# A nanobody against a BrnT family toxin

The starting design is a nanobody (VHH) that settles into no reliable position on its target, a BrnT family toxin from Curvibacter. All structures and binding effects here are computed estimates, and none has been tested by experiment.

Target sequence: MVELEYDLLKNEANIRDRGLSYEWVRQFDFESSLIWQDTRQHYSEARYIALGLIGSRAHVVVYAETDRGIRVISFRKANHREQRRYEQETQSRNG

Starting nanobody: QVQLVESGGGLVQAGGSLRLSCAASGYTISDSDVGWFRQAPGKEREGVAAMWADDDQPLYADSVKGRFTISRDKGKNTVYLQMDSLKPEDTATYYCAANFELPGGTDVSHWGQGTQVTVSS

Residues are numbered sequentially along each chain, not by an antibody scheme. Each step makes one or more substitutions in the incumbent, the best binder so far, and is compared with it.

## The CDR2 and CDR3 loops

Is p.Ser109Arg, in CDR3, likely to hurt the interaction with the target? Yes, it likely does. A small hydroxyl side chain becomes long and positively charged, but neither version docks convincingly, so contacts cannot explain the decline. The starting design stays.

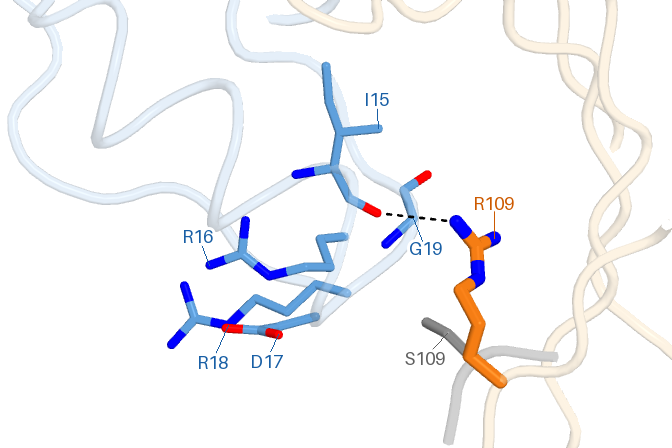
Binder p.Ser109Arg near target Ile15 through Gly19, with the old side chain gray, the new one orange and target residues blue. These views use one predicted model apiece and draw its polar contacts as dashes; the discussion ignores those that don't recur across predictions.

Is predicted binding worse or better with p.Asp55Glu and p.Leu59Ile, both in CDR2? Worse. One lengthens an acid and the other moves a hydrocarbon branch closer to the backbone. The binder's placement is still uncertain, so neither can be singled out, and both are dropped.

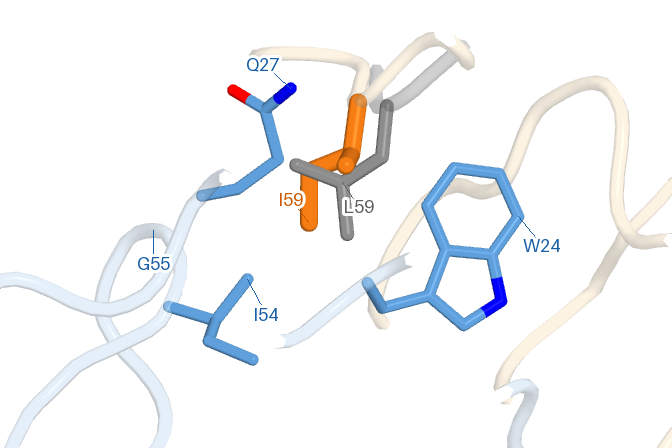
Binder p.Leu59Ile with target Trp24, Gln27, Ile54 and Gly55.

Does p.Asn99Gly, in CDR3, make this a better binder in the prediction? No, a worse one. Glycine removes the amide side chain and allows more backbone motion, but without a dependable pose the cause is unknown. Asparagine stays.

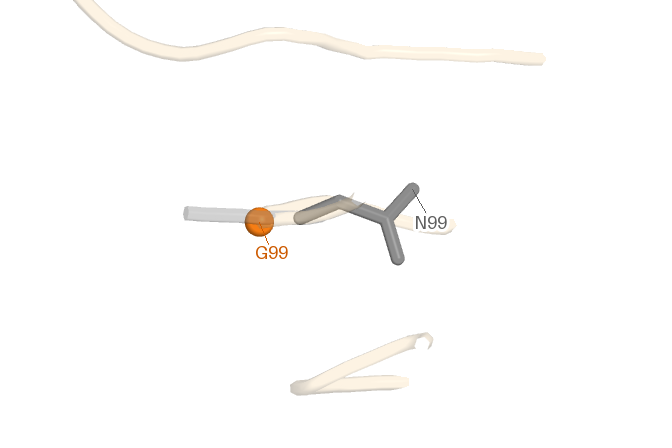
Binder p.Asn99Gly, with the old binder laid onto the new pose and no target residue close enough to draw.

Is p.Gly104Asp, also in CDR3, expected to harm the interaction? No, it should help greatly, and this variant becomes the incumbent. The nanobody now takes a defined position, yet its Asp104 makes no lasting contact with the target. The benefit may be indirect: replacing glycine could restrict the loop's shape, and the added negative charge could suit a site rich in arginine.

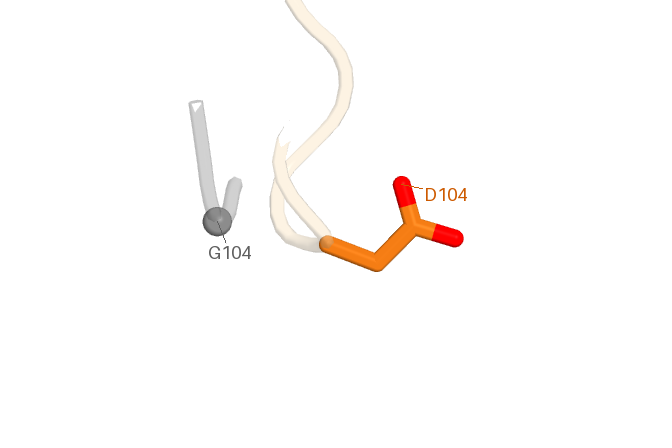
Binder p.Gly104Asp, with no target residue near enough to be shown.

## Binder position 59 and the ends of CDR3

Is modelled binding worse or better with p.Leu59Phe? Worse, so leucine stays. Binder Leu59 rests against target Trp24, on a helix, and Ile54, on a strand, and phenylalanine does the same. Binder Phe37 and Trp52 gain contact with target Trp24, but binder Asp55 loses its hydrogen bond to the backbone of target Ser56. The larger ring may nudge CDR2 out of place.

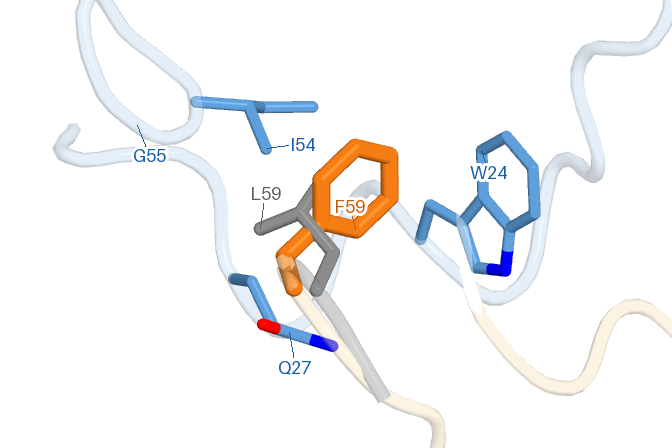
Binder p.Leu59Phe beside target Trp24, Gln27, Ile54 and Gly55.

Do p.Leu59Thr and p.Ser109Tyr make a better predicted binder? No, a far worse one, and both are discarded. In the incumbent, Leu59 covers target Trp24 and Ile54, while binder Ser109 hydrogen-bonds to the backbone of target Asp17. The variant has no dependable pose. Threonine may be too small and polar for the first site, or tyrosine too bulky for the second.

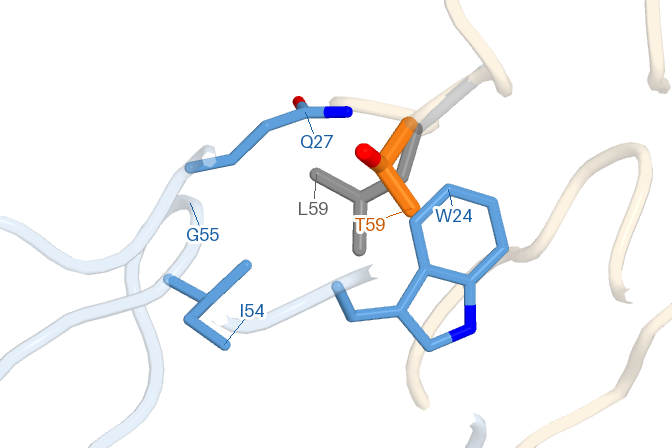
Binder p.Leu59Thr, with the variant laid onto the earlier design's pose, near target Trp24, Gln27 and Ile54.

Are p.Leu59Ala, p.Asn99Trp and p.Ser109His together likely to hurt the interaction? Yes, probably severely, so the incumbent stands. Binder Leu59 lies on target Trp24 and Ile54, binder Asn99 leans on target Arg18, and binder Ser109 bonds to the backbone of target Asp17. With the first shortened and the other two replaced by rings, the docking becomes uncertain. Lost hydrophobic cover and crowding are both plausible causes.

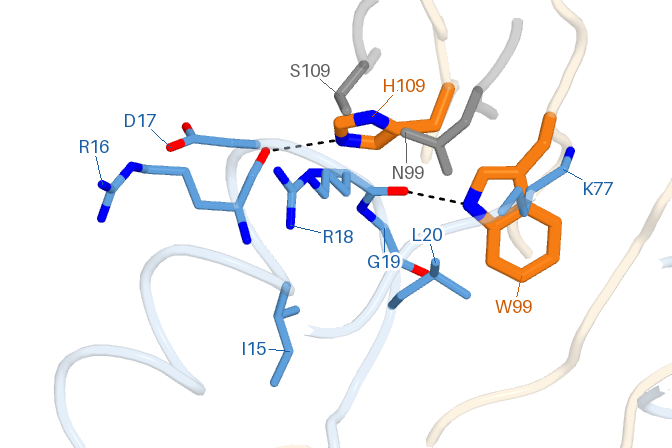
Binder p.Ser109His and p.Asn99Trp with target Ile15 through Leu20 and Lys77.

Is computed binding worse or better with p.Asn99Ser alone? Much worse, and it is rejected. Serine hydrogen-bonds to the backbone of target Arg18 but gives up asparagine's packing against that residue. Binder Asp107 also loses its salt bridge to Arg18, while binder Asp33 pairs with target Lys77 and binder Glu44 reaches target Leu8. These scattered changes suggest that the nanobody shifts, perhaps because serine fills too little space.

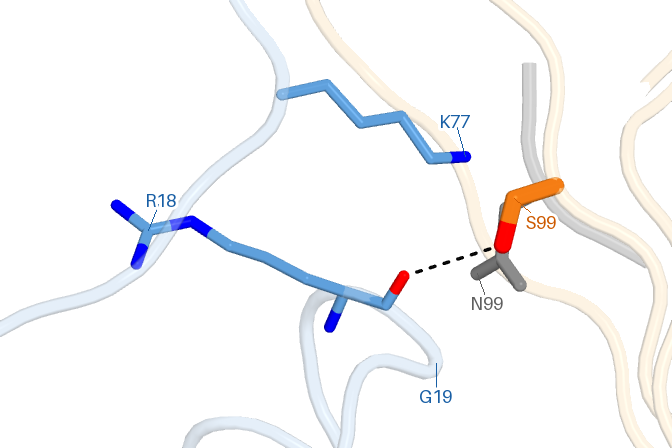
Binder p.Asn99Ser with target Arg18, Gly19 and Lys77.

## The target's strands and the helix around Arg18

Do p.Trp52Asp and p.Asp55His, in CDR2, improve the binder in the model? No, they make it far worse, and neither is kept. Binder Trp52 nestles among target Leu20, Ile54, Arg57 and His59 and hydrogen-bonds to the backbone of Ile54. Binder Asp55 bonds to the backbone and side chain of target Ser56. The variant has no settled position. A small acid seems a poor substitute for a broad aromatic ring, though histidine may share the blame.

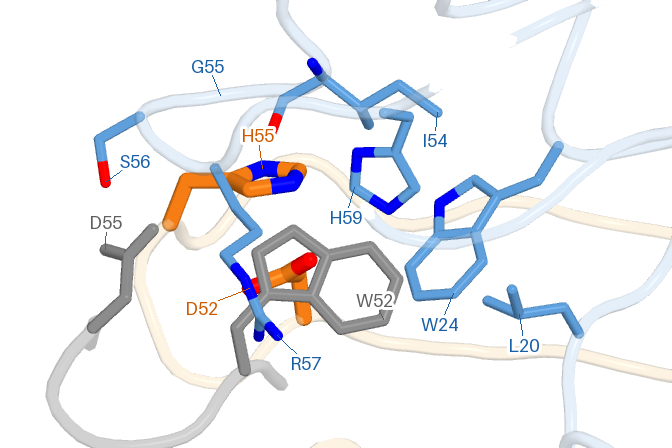
Binder p.Trp52Asp and p.Asp55His among target Leu20, Trp24, Ile54, Ser56, Arg57 and His59.

Is p.Asp107Thr, in CDR3, likely to weaken the interaction? No, it probably stays about the same, and the incumbent is retained. Binder Asp107 forms a salt bridge with target Arg18, whereas neutral threonine only grazes target Asp17 and Arg18. The bridge appears to add little, as is common where water competes for the charges.

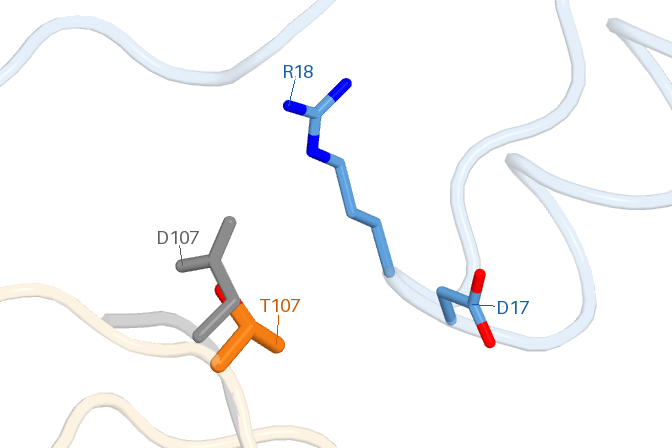
Binder p.Asp107Thr next to target Asp17 and Arg18.

Is predicted binding worse or better with p.Gln57Phe, p.Leu59Ile and p.Ser109Thr? Better, and all three enter the incumbent. Binder Gln57 only brushes target Gly55 and Ser56, whereas phenylalanine lies against target Ile54 and Gly55. Binder Ile59 keeps leucine's contacts with target Trp24 and Ile54 and adds Gln27. Binder Thr109 preserves the hydrogen bond to the backbone of target Asp17.

Fuller hydrophobic cover is a reasonable explanation, but no substitution can take the credit alone. Isoleucine's earlier setback came with a different partner, in a binder with no settled pose.

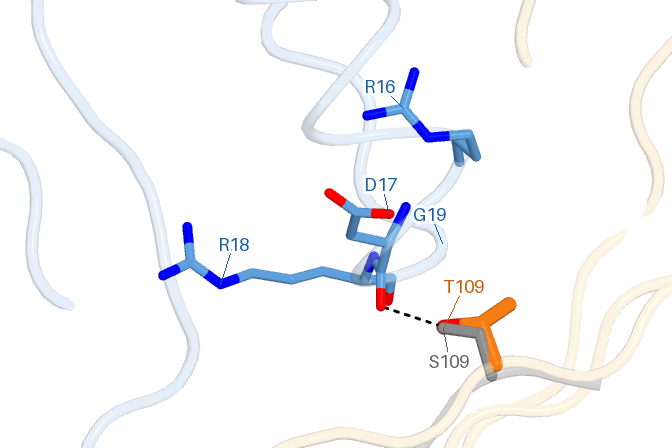
Binder p.Ser109Thr with target Arg16, Asp17, Arg18 and Gly19.

Does p.Pro103Asp, in CDR3, make this a better predicted binder? No, it is about the same, so proline stays. Neither side chain keeps steady contact with the target, which may explain why a rigid ring and an acid serve equally well.

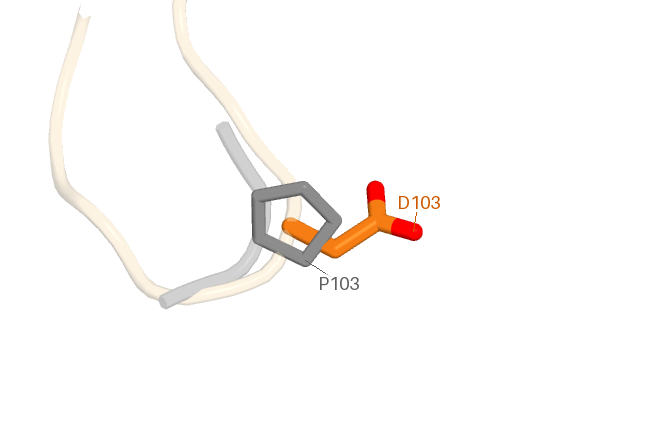
Binder p.Pro103Asp, with no target residue within drawing distance.

Are p.Asp54Gln, in CDR2, and p.Asn99Thr likely to hurt the interaction? No, they should actually help, and both are carried forward. Binder Gln54 gives up aspartate's salt bridge to target Arg57 and only skims Ser56 and Arg57. In the incumbent, Asn99 now both packs against target Arg18 and bonds to its backbone, and threonine does likewise. Binder Glu101 gains a salt bridge to target Lys77.

Threonine's methyl group may supply the bulk that serine lacks, although this step does not separate the two substitutions.

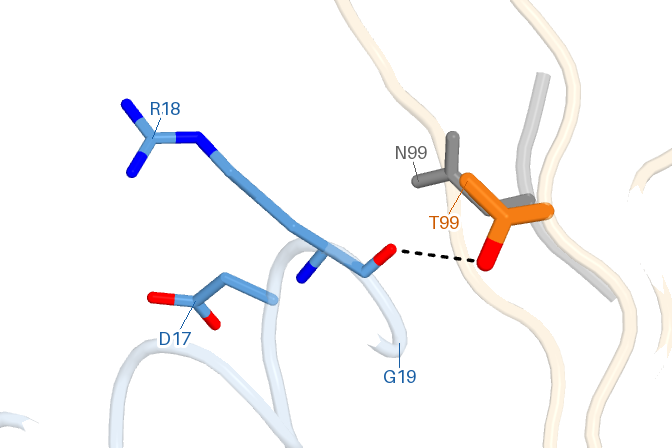
Binder p.Asn99Thr with target Asp17, Arg18 and Gly19.

## CDR2 and the charges near the target's Arg57 and Lys77

Is modelled binding worse or better with p.Trp52Gly and p.Asp56Glu in CDR2 and p.Gly105Tyr in CDR3? Far worse, and none is kept. Glycine loses tryptophan's hold on target Leu20, Ile54, Arg57 and His59. Binder position 56 makes no lasting contact with either acid, and binder Tyr105 merely grazes target His80, where glycine had no steady partner.

Binder Asp55 also loses its bond to the backbone of target Ser56, binder Phe57 leaves target Ile54, and binder Glu101 leaves target Lys77. New contacts, from binder Asp33 to target Lys77 and binder Phe37 to target Trp24, evidently fail to compensate.

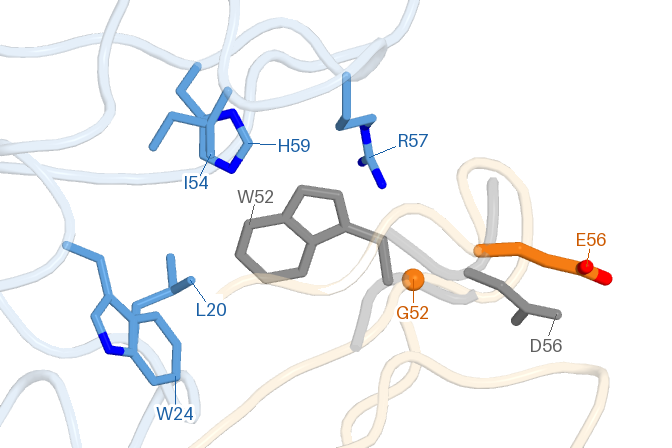
Binder p.Trp52Gly and p.Asp56Glu with target Leu20, Trp24, Ile54, Arg57 and His59.

Do p.Gln54Asp and, in CDR3, p.Phe100Arg make a better binder in the prediction? No, it is hardly different, so the incumbent remains. Binder Asp54 restores the salt bridge to target Arg57, while position 100 has no steady target contact with either side chain. Unless the two effects cancel, this bridge seems dispensable.

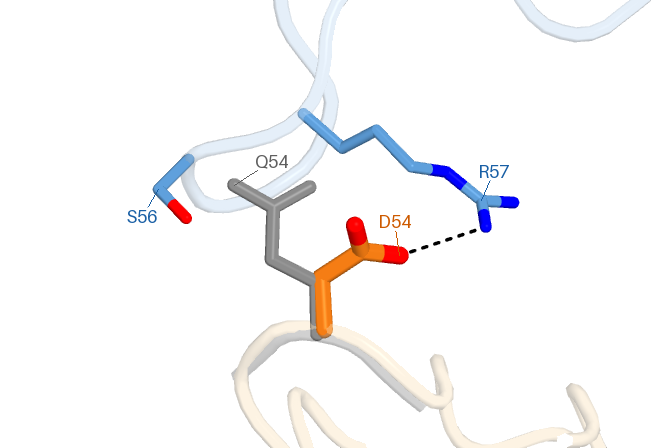
Binder p.Gln54Asp beside target Ser56 and Arg57.

Is p.Trp52Gly by itself likely to hurt the interaction? Yes, it likely does, and tryptophan stays. The packing against target Leu20, Ile54, Arg57 and His59 disappears, along with the hydrogen bond to Ile54's backbone. Binder Asp55 presses against target Ser56, and binder Asp33 pairs with target Lys77 as binder Glu101 lets go.

This isolates the cost of removing the ring, which probably anchors CDR2. The decline is smaller than with p.Asp56Glu and p.Gly105Tyr included, suggesting that one or both add to the damage.

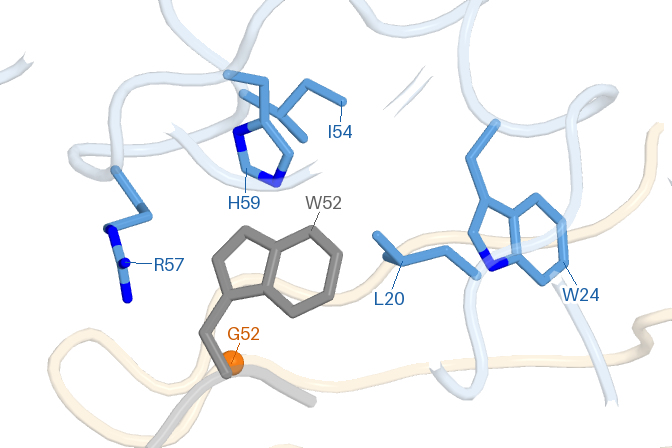
Binder p.Trp52Gly with target Leu20, Trp24, Ile54, Arg57 and His59.

Is computed binding worse or better with p.Asp107Pro? Neither; it is essentially unchanged, and aspartate is retained. Binder Asp107, by now paired with target Lys77, gives way to a ring that rests on target Arg18. The new packing may offset the lost bridge, or, as the threonine variant suggests, this position may simply be tolerant.

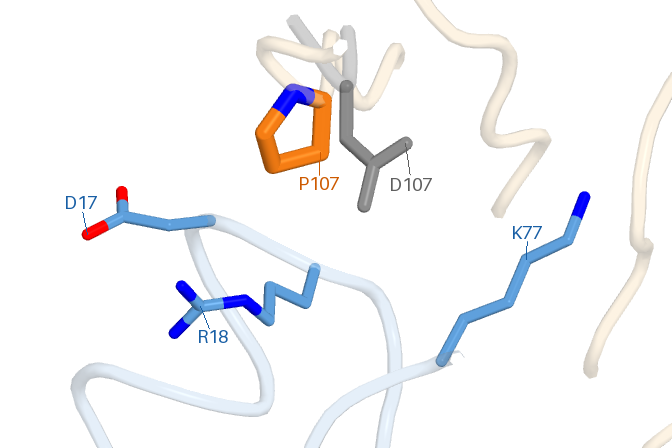
Binder p.Asp107Pro with target Asp17, Arg18 and Lys77.

Do p.Phe57Glu and p.Glu101Asp make this a better predicted binder? No, a worse one, and both are dropped. Binder Phe57 covers target Ile54 and Gly55, but glutamate finds no steady partner. Binder Asp101, though shorter than glutamate, keeps the salt bridge to target Lys77. The lost aromatic packing is the likelier cause, although neither substitution is tested alone.

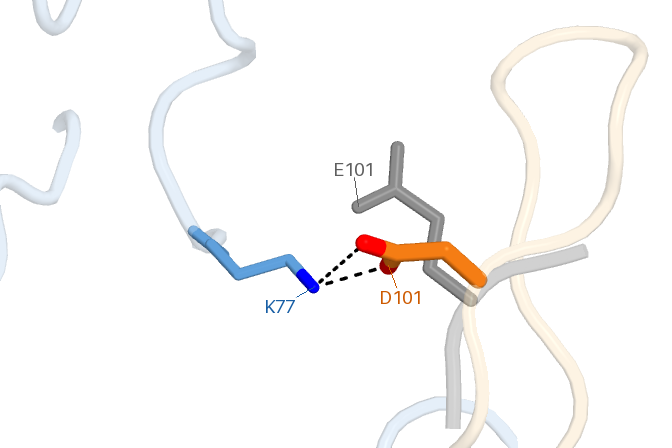
Binder p.Glu101Asp with target Lys77.

## The whole interface

The best design overall carries p.Asp54Gln, p.Gln57Phe, p.Leu59Ile, p.Asn99Thr, p.Gly104Asp and p.Ser109Thr. It has a confidently modelled interface and is predicted to bind far better than the start.

Final nanobody: QVQLVESGGGLVQAGGSLRLSCAASGYTISDSDVGWFRQAPGKEREGVAAMWAQDDFPIYADSVKGRFTISRDKGKNTVYLQMDSLKPEDTATYYCAATFELPDGTDVTHWGQGTQVTVSS

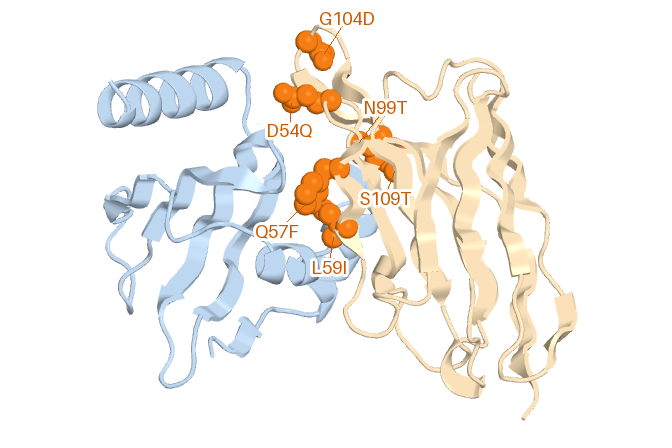
The final complex, with the target pale blue, the binder pale orange and side chains that differ from the start as orange spheres.

The predictions favor hydrophobic cover from CDR2 over the target's Leu20, Trp24 and Ile54. On the binder, that means tryptophan at 52, phenylalanine at 57 and a branched aliphatic residue at 59, with Ala50 also touching target Trp24 and Asp55 hydrogen-bonding to target Ser56.

In CDR3, they favor compact polar side chains that bond to the target's backbone: threonine at 99 for target Arg18, and threonine or serine at 109 for target Asp17. Aspartate in place of glycine at 104 brings the largest predicted gain, without steady contact. The framework contributes too, with binder Phe37 on target Ile15 and Gly19, binder Trp111 on target Ile15 and Arg16, and the backbone of binder Tyr60 bonded to target Gln27.

Binder acids meet the target's positive charges, Asp33 at Arg57 and both Glu101 and Asp107 at Lys77, but salt bridges from positions 54 and 107 appear optional. The predictions argue against removing the ring at 52, shrinking 99 to serine or glycine, and placing phenylalanine at 59 or arginine at 109. Less certainly, because they appear only in combinations, they disfavor an acid at 57, small residues at 59, and rings at 99 or 109.